Side-chain swaps in a minibinder against the exodeoxyribonuclease 7 small subunit

The target was the bacterial exodeoxyribonuclease 7 small subunit: MAGTSAAGSRVRFEDALRDLEETVQRLESGELSLEDALAAFERGVGLVRVLNEKLAEVEQRVEVLMRDSQGRLRTRPLDAESE

The starting binder was: MLSEEEIKKLRKILEEYRKKTKEFLRRAFLSFLKILSKIVPSSSKELRSILRSAIEMFLESSKNGDESLYKIREYLKKFVKAFEKEQKK

Here is the predicted structure of the unmutated complex.
Amino acid sequence: MAGTSAAGSRVRFEDALRDLEETVQRLESGELSLEDALAAFERGVGLVRVLNEKLAEVEQRVEVLMRDSQGRLRTRPLDAESE
Amino acid sequence: MLSEEEIKKLRKILEEYRKKTKEFLRRAFLSFLKILSKIVPSSSKELRSILRSAIEMFLESSKNGDESLYKIREYLKKFVKAFEKEQKK
């Protein structure tokens, strides 16, 4: 079953984002114990790290595609531009 | 083969997702602080100092990217361990 091979990164990204939303909602409920709240916060931080890593990978591929499609002038990294 | 216009649209989509993830983490952090504020109303000054440092690091994360978020995580782990020691007394 190779249904995710063509658009799998987008689907996995949305799953991680949905998990982050659910984690935030659990914290917002105010029903978690201290230990469970810490675990939920740590899970949220981990999900943000994963999402940011996937975003960085996509940004790199965009730089490659820009180089390939329009030539050679767009070799500068995207993240060097942002800050 | 993507055009320059399509690449600009993709960059905007990536920026929107980045904003979304930061907003969700901000909400999670604020909710966690609300829980802490109910549990440690009269905690020791050391525990409150650790919490203050975590808040300051979280506020700086919007300027410095994701590395500050990992530092906040480590500060909060120390806070929980210190809080558990206080309960054992």
């Amino acid at each position: 079953m190779a249904g995710t091979s063509a658009a799998g990164s987008r689907v996995r990204f949305e799953d991680a984002l949905r998990d982050l939303e659910e984690t935030v909602q659990r914290l917002e409920s105010g029903e978690l114990s201290l230990e469970d709240a810490l675990a939920a916060f740590e899970r949220g931080v981990g999900l943000v790290r994963v999402l940011n890593e996937k975003l960085a990978e996509v940004e790199q591929r965009v730089e490659v595609l820009m180089r390939d499609s329009q030539g050679r002038l767009r070799t500068r990294p995207l993240d060097a531009e942002s800050e | 083969m993507l055009s320059e216009e399509e690449i600009k649209k993709l960059r905007k989509i990536l920026e929107e997702y980045r904003k979304k993830t930061k907003e969700f983490l901000r909400r999670a952090f604020l909710s966690f602080l609300k829980i802490l504020s109910k549990i440690v109303p009269s905690s020791s000054k050391e525990l409150r100092s650790i919490l203050r440092s975590a808040i300051e690091m979280f506020l700086e994360s919007s300027k410095n990217g994701d590395e500050s978020l990992y530092k906040i995580r480590e500060y909060l782990k120390k806070f929980v361990k210190a809080f558990e020691k206080e309960q054992k007394k």

Every structure here was predicted, and every binding outcome was inferred from those models, not measured.

The first step made R18K, F24L and S31A in the binder's first helix. Owing to these swaps, the complex was predicted to strengthen greatly. R18 had only grazed the target, whereas K18 lay against target L55 and formed a salt bridge with E59. L24 kept the phenylalanine's contacts with target L20 and E21 but traded L17 for V24, and A31 met target L27 and E28 as the serine had. Binder K20 also gained a salt bridge to target E21. Better charge pairing and a closer nonpolar fit may both have helped, and the triple variant became the parent sequence.

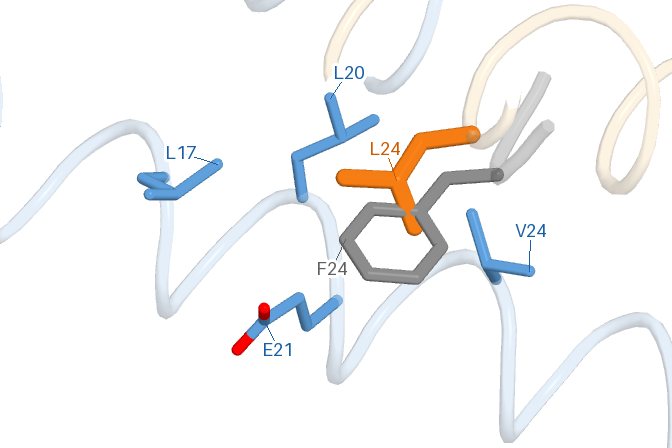
F24L beside target L17, L20, E21 and V24, with the old side chain gray, the new one orange and target residues blue. In every panel, a dashed line is a polar contact in that particular model; a bond that most other predictions lack is treated as absent in the text.

Next came I7V, A31L and F32W. This variant was a far worse predicted binder than the parent sequence, and it could not be placed reliably on the target. In the parent, I7 touched target L65 and M66, A31 sat against L27 and E28, and F32 lay among L27, A37, L38 and F41. Enlarging two neighbors in that patch may have held the helices apart, though there were no new contacts to check this against.

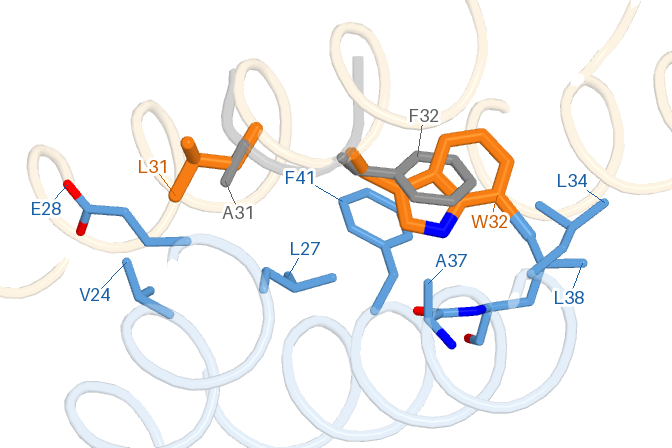
F32W and A31L with target V24, L27, E28, L34, A37, L38 and F41.

With F29H and A31I, the binder seemed, by prediction, to hold the target far less strongly than the parent sequence. Again no trustworthy arrangement emerged. Histidine put a more polar ring where F29 had met target F41, and isoleucine added bulk facing target L27 and E28. Both failed variants had enlarged position 31, which suggested there was little room there, although neither tested it alone.

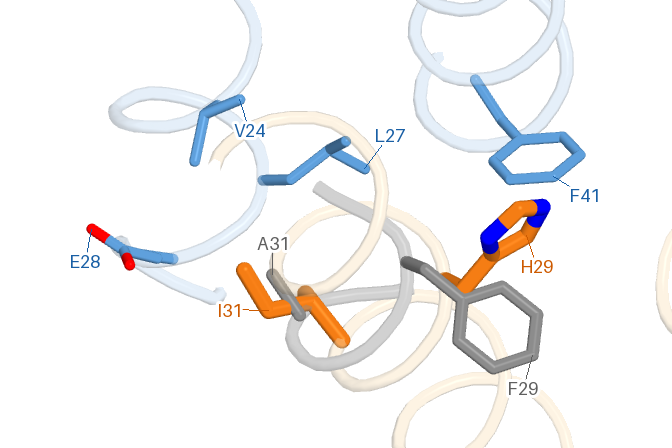
A31I and F29H with target V24, L27, E28 and F41.

The following step paired A28L with L69Q, and the modelled complex stayed about as stable as before. A28 had reached only target F41, while the leucine spread across V24, L27, F41, G44 and V45. In the binder's third helix, glutamine gave up the light touch of L69 on target V45 and V48. The broader nonpolar contact brought no net gain in this pairing, and the parent stayed unchanged.

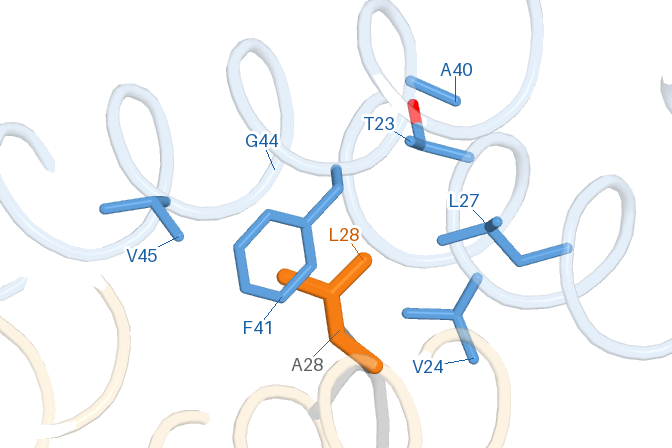
A28L with target T23, V24, L27, A40, F41, G44 and V45.

The I7F and L69K variant was computed to be about as good a binder as the parent sequence. F7 added target V62 and S69 to the isoleucine's contacts with L65 and M66. K69 found no lasting partner, and binder V80 came away from target L34 and L38. Either these changes offset each other or none mattered much, and neither swap was kept.

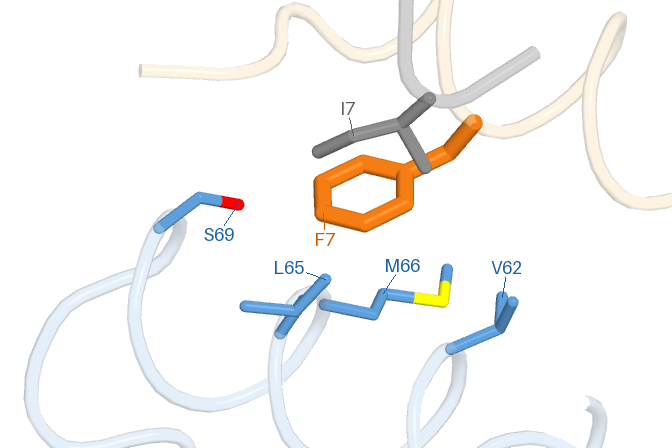
I7F with target V62, L65, M66 and S69.

After I7A and E84D, the binder seemed in the model to bind about as strongly as the parent sequence. A7 retained only target M66, while binder L2 picked up L65. The shorter D84 removed a close approach of like charges with target E35, without evident benefit. Position 7 appeared indifferent to size, and the parent stood.

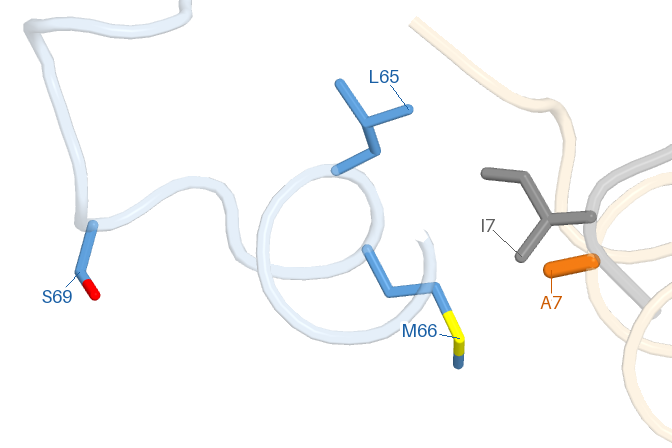
I7A with target L65, M66 and S69.

K20R and F83K together left the predicted complex about as strong as before. Arginine kept the lysine's salt bridge to target E21 but lost its contact with L17, and K83 gave up the phenylalanine's contact with target L34. Either basic residue seemed to serve at position 20, and the ring at 83 looked dispensable. The pair was not carried forward.

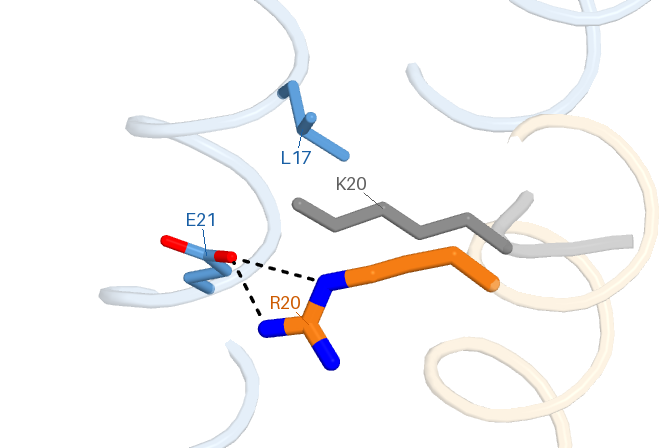
K20R with target L17 and E21.

R27E, L69M and L76K gave a worse predicted binder than the parent sequence. R27 had rested on target V24 and formed a salt bridge with E28, whereas E27 set one negative charge beside another. K76 traded the leucine's contact with target F41 for L38 and a salt bridge to E42, and M69 settled against target V45 and V48. Repulsion at position 27 was a plausible cause, but the lost contact between binder 76 and target F41 could also have counted.

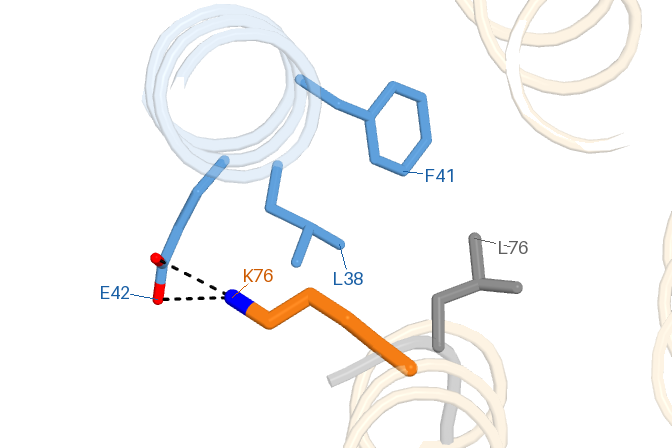
L76K with target L38, F41 and E42.

The variant carrying Y17V, T21Y and D66H was predicted to bind less strongly than the parent sequence. Y17 had spanned target F13, L17 and L55, but valine reached only F13. Y21 kept the threonine's contacts with target V48 and L51, added L55 and took up a hydrogen bond to N52, while H66 lost the aspartate's bond to that same residue. The salt bridge from binder K20 to target E21 also disappeared. A ring at 21 apparently could not make up for these losses.

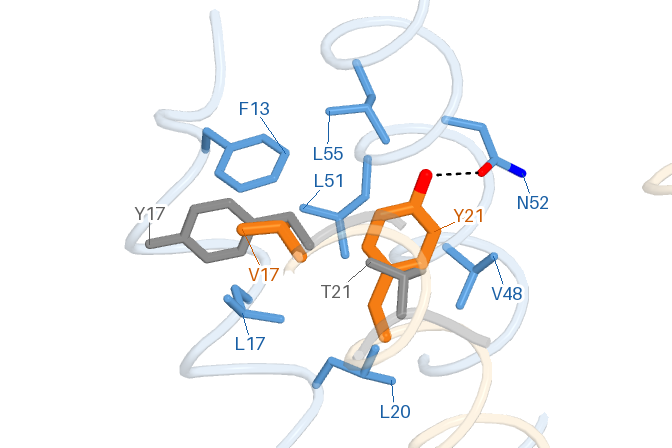
T21Y and Y17V with target F13, L17, L20, V48, L51, N52 and L55.

Owing to L10R and L14F, the computed complex weakened. L14 had fitted against target L55, V58 and E59, yet the larger phenylalanine touched only V58. Position 10 went from brushing target V62 to brushing L65. A rigid ring may have suited this stretch of helix less well than leucine, though placing arginine near nonpolar residues could also have cost something.

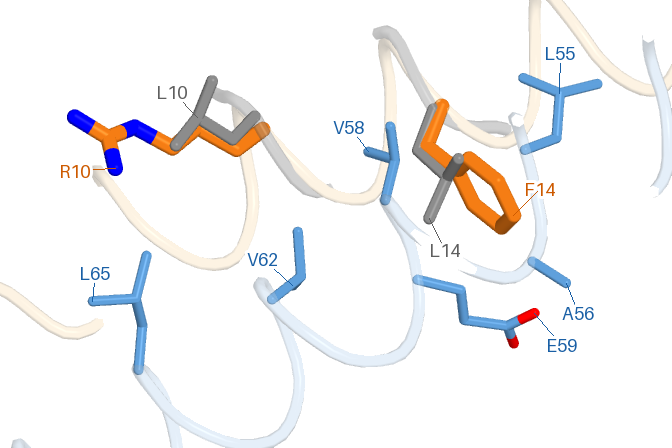
L14F and L10R with target L55, A56, V58, E59, V62 and L65.

The next step combined E4P, K18Q and I35K, and its product was expected to bind about as well as the parent sequence. K35 left the isoleucine's contact with target A37 for a target loop, where it touched S33 and hydrogen-bonded to the backbone of L32. Q18 stayed on target L55 but lost the salt bridge to E59, and P4 dropped a faint contact with target S69. Gains and losses may have cancelled, and the parent was retained.

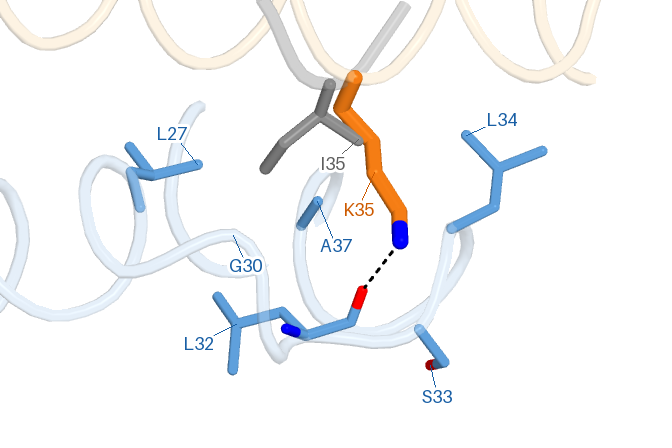
I35K with target L27, G30, L32, S33, L34 and A37.

With K20I, L36R and I39G, predicted binding fell far below that of the parent sequence, and the model offered no dependable complex. Isoleucine could not replace the salt bridge from K20 to target E21. L36 had skimmed target L34 and I39 had rested against it, so the other swaps took nonpolar cover from that leucine, and glycine may also have loosened the binder's helix. The damage could not be assigned to any one swap.

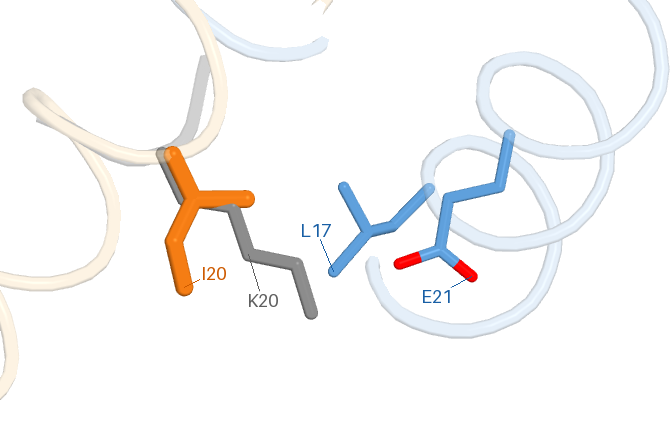
K20I with target L17 and E21.

R27K and F32V left the modelled complex about as stable as before. K27 lay against target V24 and E28 without the arginine's salt bridge, and V32 kept only target F41 from the phenylalanine's patch. Elsewhere, binder T21 gained a hydrogen bond to target N52 and binder R73 a salt bridge to E42, perhaps in compensation. Neither the bridge at 27 nor the ring at 32 looked essential, but the parent stayed.

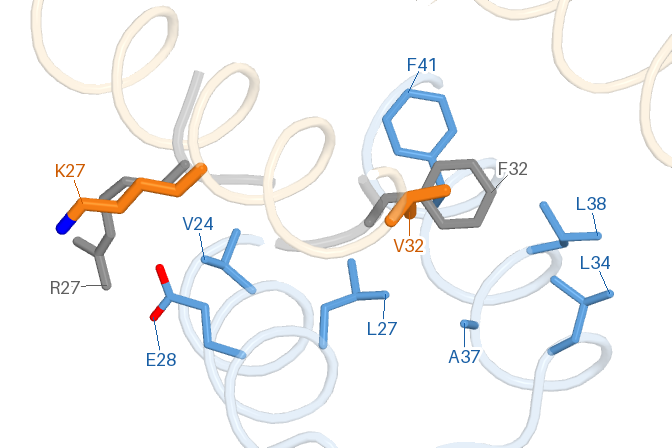
F32V and R27K with target V24, L27, E28, L34, A37, L38 and F41.

The F29N and F32Y variant was, by computation, as good a binder as the parent sequence and did not replace it. N29 still met target F41, and Y32 kept target A37, L38 and F41 while exchanging L27 for L34. Since position 29 accepted a polar residue and 32 a slightly larger ring, suspicion for the earlier failures at these sites fell more heavily on the accompanying bulk at 31.

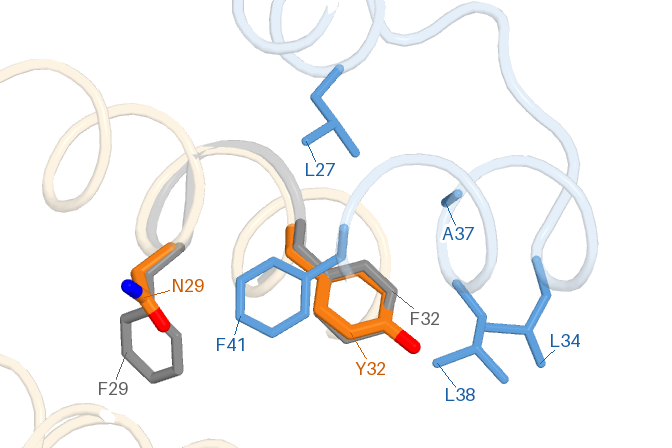
F32Y and F29N with target L27, L34, A37, L38 and F41.

With Y17L and K18Q, the binder again seemed in the model to hold about as strongly as the parent sequence, which was kept. L17 of the binder preserved the tyrosine's contacts with target F13 and L55, the latter of which valine had missed, but lost target L17. Q18 stayed on target L55 and replaced the salt bridge to E59 with a hydrogen bond. Reach may have mattered more than an aromatic ring at 17 or a charge at 18.

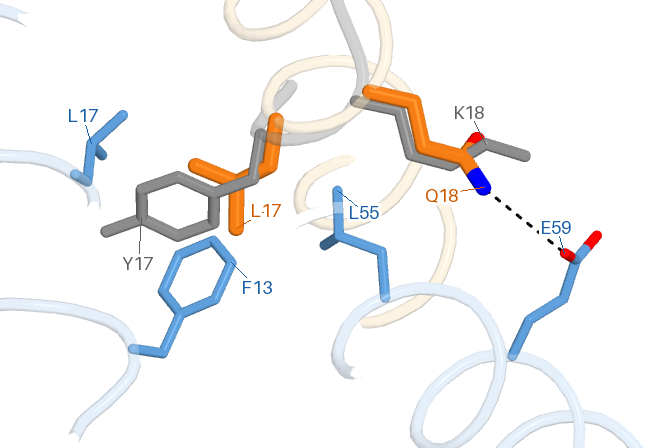
Y17L and K18Q with target F13, L17, L55 and E59.

I7S was then paired with A28L, and the complex was predicted to strengthen. L28 again extended from target F41 across V24, L27, G44 and V45, while S7 kept target M66 and let go of L65. Binder R73 gained a salt bridge to target E42. Filling the nonpolar space around the small G44 was the likelier benefit, but A28L had made no net difference alongside L69Q, so its value may have depended on its partner. Both swaps entered the parent sequence.

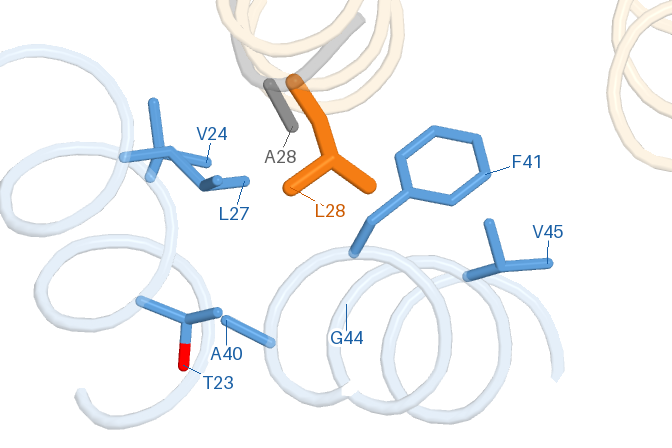
A28L with target T23, V24, L27, A40, F41, G44 and V45.

On that background, I35K and D66V gave a better predicted binder than the parent sequence. I35 had by then only glancing contact with target L27 and A37, whereas lysine reached the loop and again hydrogen-bonded to the backbone of target L32. Binder F32 regained target L27 as binder L28 lost it. Neither D66 nor V66 held a steady contact, so the contacts did not explain any effect there. The backbone bond may have helped, although I35K had brought no net gain with its earlier partners. Both swaps were kept.

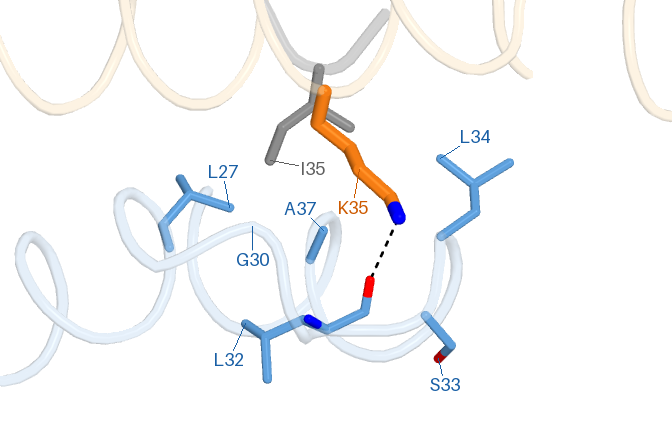
I35K with target L27, G30, L32, S33, L34 and A37.

The best design overall carried I7S, R18K, F24L, A28L, S31A, I35K and D66V. It had a confidently modelled interface and was predicted to bind far better than the start: MLSEEESKKLRKILEEYKKKTKELLRRLFLAFLKKLSKIVPSSSKELRSILRSAIEMFLESSKNGVESLYKIREYLKKFVKAFEKEQKK

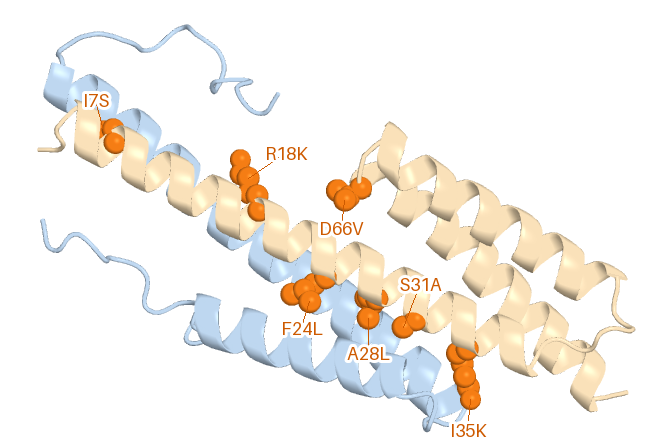
The whole final complex, with the target pale blue, the binder pale orange and the side chains that differ from the start as orange spheres.

Taken together, the predictions favored a binder helix that laid well-fitted nonpolar side chains along the target's helices. They preferred leucine at binder 14 against target V58 and E59, tyrosine or leucine at 17 against F13 and L55, and leucine at 24 and 28 over the surface formed by L20, V24, F41, G44 and V45. Position 31, facing target L27 and E28, did best when small. Phenylalanine at 32 covered target L27, A37, L38 and F41, though tyrosine and valine were tolerated, and the best design kept I39 on target L34 and L76 on F41.

Around this core, the models favored basic residues at binder 18, 20 and 27, opposite target E59, E21 and E28, with glutamine acceptable at 18, and a lysine at 35 reaching the backbone of target L32. Positions 7, 69 and 83 appeared permissive. The predictions argued against bulk at 31, an acid at 27, a ring at 14, a short side chain at 17, and losing the charge at 20 along with the nonpolar cover of target L34, although each warning came from swaps made in combination.